# Designing a minibinder against a mushroom BTB domain protein

The target, from a BTB domain-containing protein of Agaricus bisporus: MANTHRHELYYIPAGDLHLQFGQTLFRIHSQFFLRESAYWRDRIAGLNQEGLDEHAPLLIEGVEAEDFARFLWIFYNPRIGNYNTSLGNWETILRLATHWDFPSVRELAVKHIDELQGA

The starting binder, 92 residues long: SEKRKKIKKLLKELREILENYDGDPKKLDKALEIYASILELYGIESGYGFPFSGPPTPIEGIIFRDILLYWLDRLEEVDENPDKLDKYFPPQ

The target's site includes a helical face bearing Gln31, Phe32, Arg35, Glu36, Ile74 and Phe75, a loop from Asn77 to Ser86, and an N-terminal stretch from Glu8 to Ala14. The binder meets it with helices 2 and 3, the long loop between them, and its C-terminal end.

All structures and effects here are computed rather than measured, with each outcome resting on a score given to a predicted interface. Each design is made from the best one so far, the baseline, and compared with it.

## Helices 2 and 3 and the neighboring loops

What happens with leucine in place of Tyr70, on the binder's helix 3?

The mutation is predicted to be harmless, and the starting design remains the baseline. Tyr70 lies against target Ile12 and Pro13 and hydrogen-bonds to the backbone of target Leu9. Leucine keeps only the Ile12 contact, but binder Arg74 takes up a bond to Leu9, which may compensate for the missing hydroxyl.

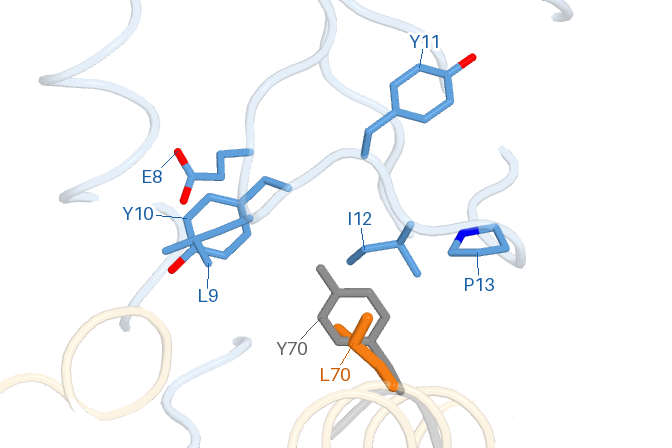
Leucine (orange) in place of Tyr70 (gray), with target residues Glu8 to Pro13 in blue. Dashes in these pictures mark polar contacts in a single prediction; a bond that most other predictions lack is treated as absent in the text.

How does a design fare with arginine in place of Ile63 on helix 3 and methionine in place of Gln92 at the C-terminus?

It ranks far worse. Arginine still reaches target His29 and Gln31 but loses isoleucine's nonpolar contact with Phe32. Methionine stays against target Arg79 and Asn84 and adds Asn82, yet gives up glutamine's hydrogen bond to the Asn84 backbone. Either loss could be responsible.

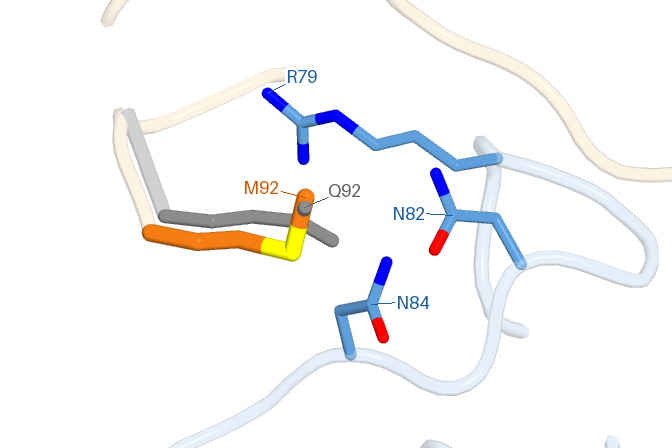
Methionine in place of Gln92, with target Arg79, Asn82 and Asn84.

What is the effect of glutamate in place of Tyr48, in the long loop?

Predicted binding is about the same, so the mutation is not kept. Tyrosine only grazes target Ile80 and Gly81, and glutamate just brushes Gly81, so there seems to be little at stake.

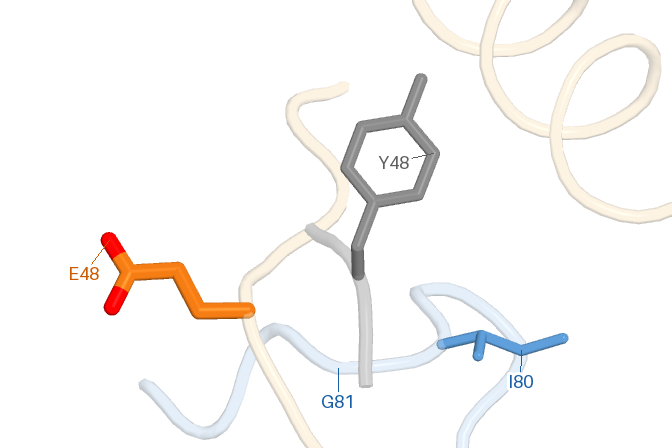
Glutamate in place of Tyr48, with target Ile80 and Gly81.

What about leucine in place of Tyr35 on helix 2, with methionine in place of Tyr70?

The pair is computed to be unfavorable. Leucine still touches target Pro78 but loses the hydrogen bond to its backbone and the contact with Ile80. The binder's tail also loses backbone bonds to target Arg79. Methionine keeps only target Ile12, like the tolerated leucine at position 70, so position 35 is the likelier cause, though it is not isolated.

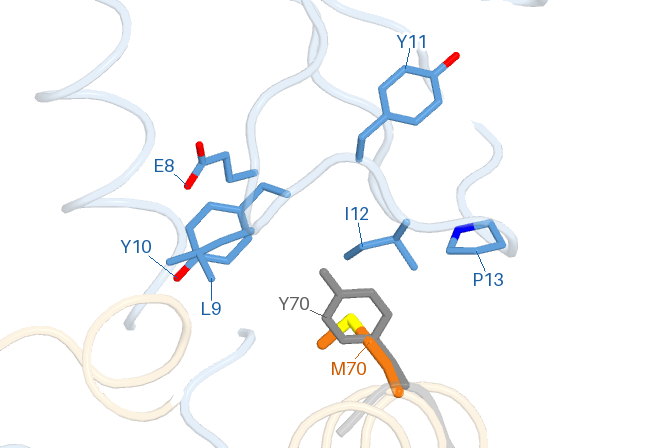
Methionine in place of Tyr70, with target residues Glu8 to Pro13.

Where does alanine in place of Phe52, in the long loop, leave the design?

It ranks about level with the baseline, which stands. Phenylalanine rests against target Phe32, Arg35, Glu36 and Phe75, whereas alanine makes no lasting contact. The contacts do not explain why this costs so little.

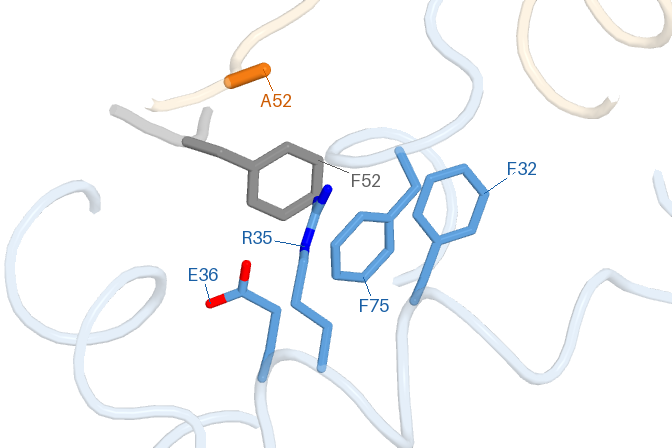
Alanine in place of Phe52, with target Phe32, Arg35, Glu36 and Phe75.

What comes of tyrosine in place of Phe52, together with tyrosine in place of Trp71 on helix 3?

Predicted binding is weaker. Tyr52 keeps phenylalanine's partners except target Glu36. Tyr71 preserves tryptophan's hydrogen bond to the target Tyr76 backbone and its contact with Pro78, and adds packing against Tyr76. Such small differences give no clear explanation, and neither mutation can be singled out.

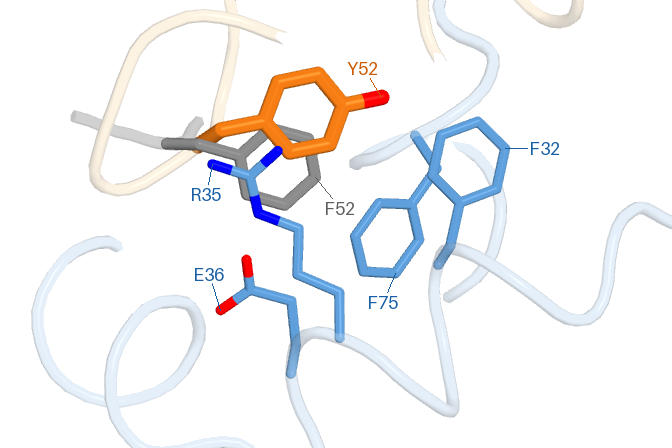
Tyrosine in place of Phe52, with target Phe32, Arg35, Glu36 and Phe75.

How do leucine in place of Glu45 in the long loop and threonine in place of Ile67 on helix 3 perform?

Together they are predicted to be harmful. Position 45 bonds to target Asn82 through its backbone, and leucine does so too. Ile67 spans target Phe32 and Tyr76, but the smaller, more polar threonine reaches only Tyr76. Poorer cover of this aromatic patch is a plausible cause, though leucine may contribute.

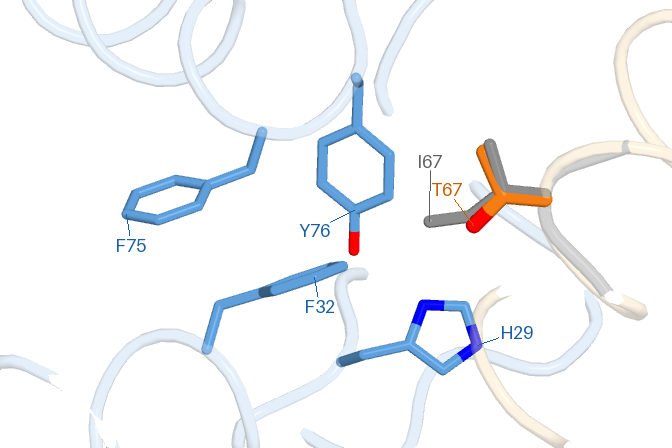
Threonine in place of Ile67, with target His29, Phe32, Phe75 and Tyr76.

And serine in place of Glu45, with leucine in place of Trp71?

This design is inferior by the score. Serine still bonds to target Asn82, though no longer through its backbone. Leucine touches target Pro78 but has no side-chain donor to replace tryptophan's bond to the Tyr76 backbone, and binder Phe52 loses target Glu36 and Phe75. The missing bond may matter, but the effects cannot be separated.

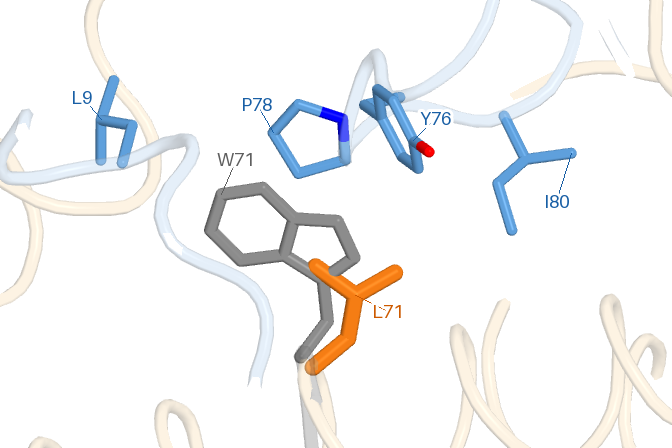
Leucine in place of Trp71, with target Leu9, Tyr76, Pro78 and Ile80.

## The long loop and helix 3

What does leucine in place of Phe52 do?

It is predicted to be helpful, and this design becomes the baseline. Leucine leaves target Phe32 and Arg35, keeps Glu36 and Phe75, and reaches Ile74, Val105 and Leu108. Its backbone bonds to target Tyr83, while binder Ser53 bonds to target Arg35. The branched side chain seems to fit a hydrophobic patch that the aromatic rings and the short alanine largely miss.

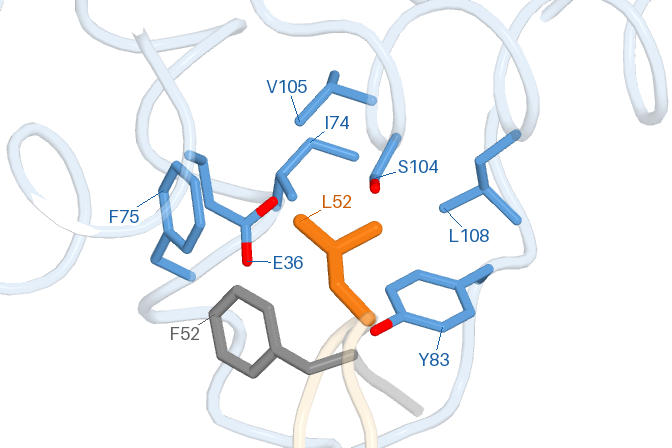
Leucine in place of Phe52, with target Glu36, Ile74, Phe75, Tyr83, Val105 and Leu108.

How does glutamate in place of Leu68, on helix 3, compare?

The mutation is computed to be roughly neutral and is not adopted. Leucine sits against target Ile80, which glutamate hardly reaches, and the bond from binder Leu52 to target Tyr83 disappears. Neither interaction appears essential.

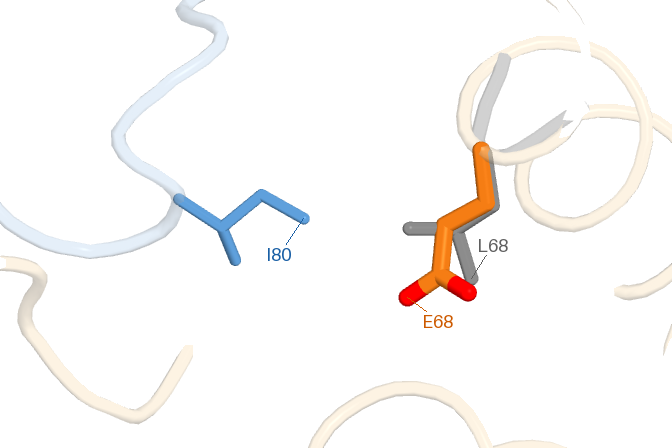
Glutamate in place of Leu68, with target Ile80.

What follows from glutamine in place of Gly47, in the long loop?

The design ranks worse. Glycine forms a backbone-to-backbone hydrogen bond with target Ile80, which glutamine exchanges for packing against Asn82. Having no side chain, glycine probably lets the two main chains approach in a way that glutamine hinders.

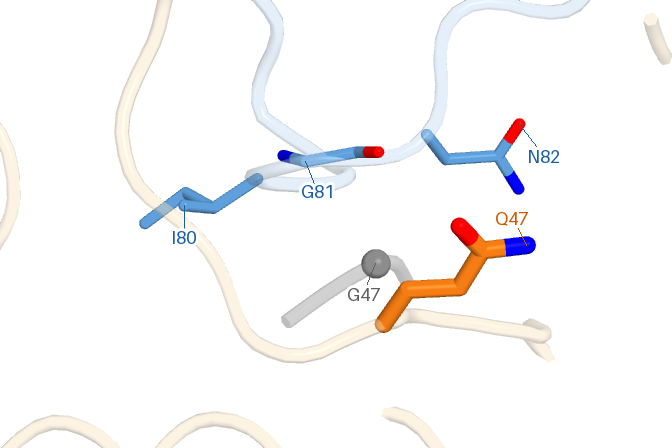
Glutamine in place of Gly47, with target Ile80, Gly81 and Asn82.

What results from phenylalanine in place of Leu52, with glutamate in place of Ile62 on helix 3?

Predicted binding hardly changes, and the baseline keeps Leu52. The ring returns to target Phe32 and Arg35, keeping Phe75 but leaving Val105 and Leu108, and binder Ser53 loses its bond to Arg35. Neither residue at position 62 holds a contact with the target. Given leucine's earlier gain, the contacts leave this tie unexplained.

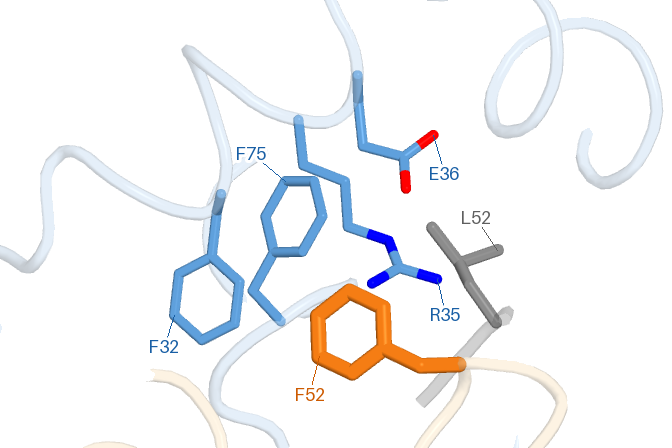
Phenylalanine in place of Leu52, with the old binder overlaid on the new pose beside target Phe32, Arg35, Glu36 and Phe75.

What if phenylalanine in place of Leu52 comes with proline in place of Glu45?

This combination is predicted to be very harmful. Phenylalanine makes the same contacts as in the previous design, which points toward the proline. Lacking an amide hydrogen and restricting the backbone, proline plausibly disrupts the loop: the backbone bond to target Asn82 is gone, leaving only faint contact with Arg79 and Asn82.

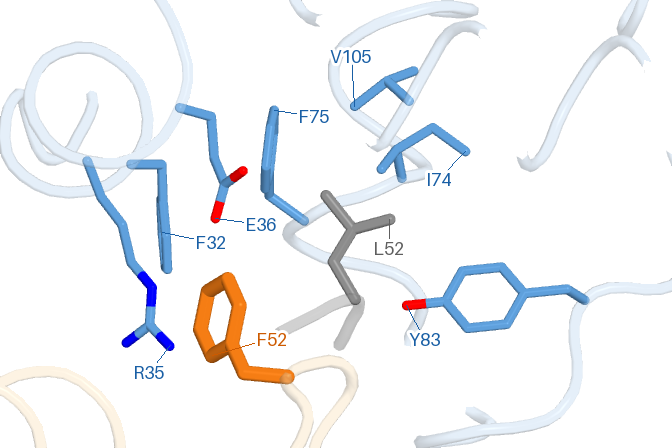
Phenylalanine in place of Leu52, with target Phe32, Arg35, Ile74, Phe75, Tyr83 and Val105.

How does arginine in place of Tyr70 fare?

It is computed to be unfavorable. Arginine keeps the hydrogen bond to the target Leu9 backbone but loses Ile12 and Pro13. Since the tolerated leucine retains Ile12, nonpolar packing there seems to matter. Shifts in the long loop, including binder Leu52 parting from target Phe75, may add to the cost.

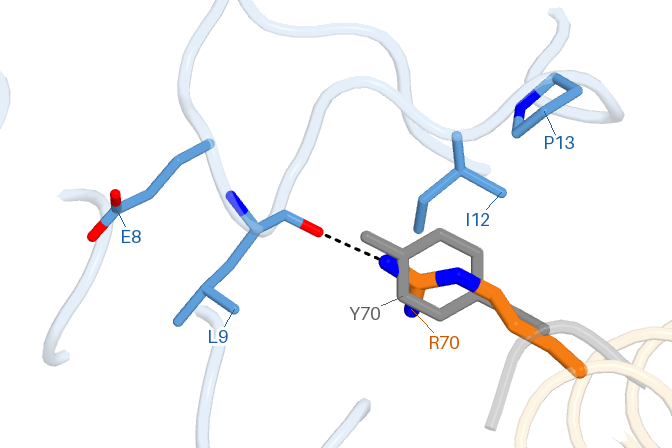
Arginine in place of Tyr70, with target Glu8, Leu9, Ile12 and Pro13.

## Around target Arg35 and the Pro78 loop

What is the outcome with aspartate in place of Glu60 in the long loop and glutamate in place of Asp66 on helix 3?

Predicted binding is stronger, and both mutations join the baseline. The shorter Asp60 keeps the salt bridge to target Arg35 while giving up packing there and all contact with Gln31. The longer Glu66 still touches target Ala14 and gains a hydrogen bond to His29. Binder Gly47 adds a backbone bond to target Arg79, while Leu52 loses target Ile74 and Tyr83. With charge unchanged, reach may explain the gain, but neither mutation is tested alone.

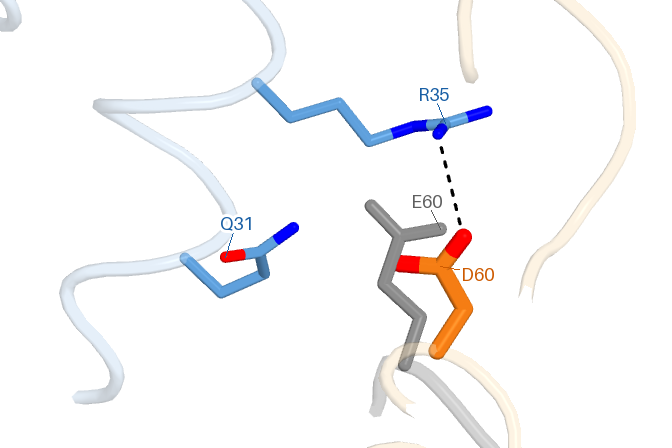
Aspartate in place of Glu60, with target Gln31 and Arg35.

What about aspartate in place of Glu45, with glutamate in place of Asp86 on helix 4?

The design is superior by the score, and both mutations carry forward. Asp45 keeps the backbone bond to target Asn82, and position 86 has no stable target contact before or after. Nearby, binder Ser46 gains backbone bonds with target Gly81 and Asn82, as Gly47 loses those with target Arg79 and Ile80. This new pairing may underlie the gain, though it cannot be assigned to one mutation.

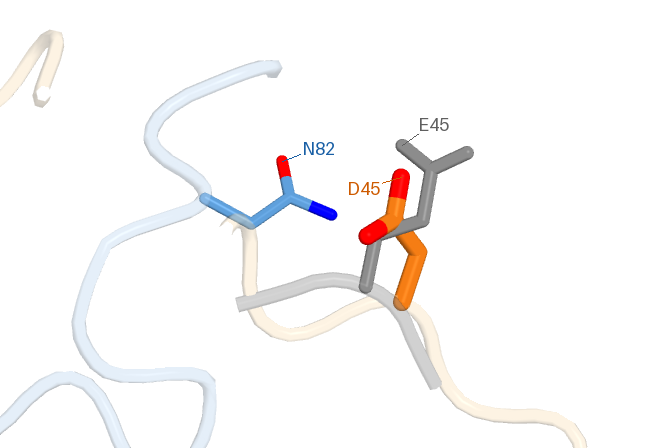
Aspartate in place of Glu45, with target Asn82.

How does a design rank with asparagine in place of Tyr35 and phenylalanine in place of Ile44 in the long loop?

It ranks far worse. Asparagine keeps the hydrogen bond to the target Pro78 backbone but loses the ring's packing against Pro78 and Ile80. Phenylalanine touches target Arg79 as isoleucine does, yet binder Ser46 loses its backbone bonds. The missing ring, a loop disturbed by extra bulk, or both could be responsible.

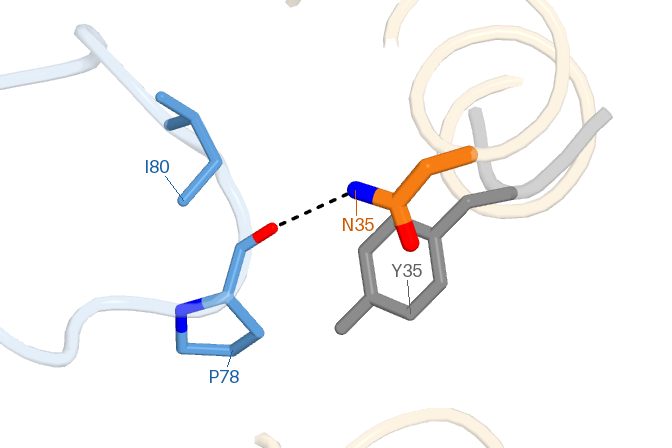
Asparagine in place of Tyr35, with target Pro78 and Ile80.

## The whole interface

The best design carries Asp45, Leu52, Asp60, Glu66 and Glu86. It ranks far better than the start, and its interface is predicted with confidence.

Its sequence: SEKRKKIKKLLKELREILENYDGDPKKLDKALEIYASILELYGIDSGYGFPLSGPPTPIDGIIFREILLYWLDRLEEVDENPDKLEKYFPPQ

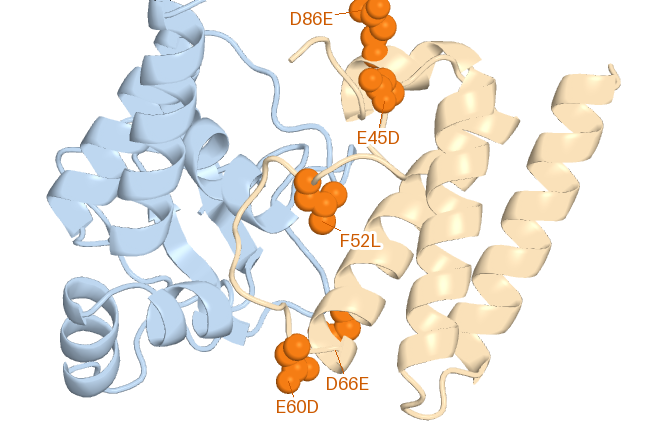
The final complex, with the target pale blue, the binder pale orange and the side chains that differ from the start as orange spheres.

The predictions favor nonpolar cover of the target's hydrophobic patches: binder Ile63 and Ile67 over target Phe32, and tyrosine or leucine at position 70 against target Ile12. Around target Pro78, they favor aromatic side chains that both pack and hydrogen-bond to the target backbone, as binder Tyr35 and Trp71 do. The evidence for positions 35, 63, 67 and 71 comes only from paired mutations.

Along target Ile80 to Asn82, they favor backbone pairing, with aspartate at binder position 45 and glycine at 47. Leu52 and the acidic pair Asp60 and Glu66 are also favored. Glu66 still bonds to target His29 in the final model, but Leu52 and Asp60 show no steady contact there, so their roles are less certain. Binder positions 48 and 68 tolerate glutamate.

The predictions argue against proline at 45, glutamine at 47 and arginine at 70, and more tentatively against polar residues at 63 or 67 and smaller side chains at 35 or 71.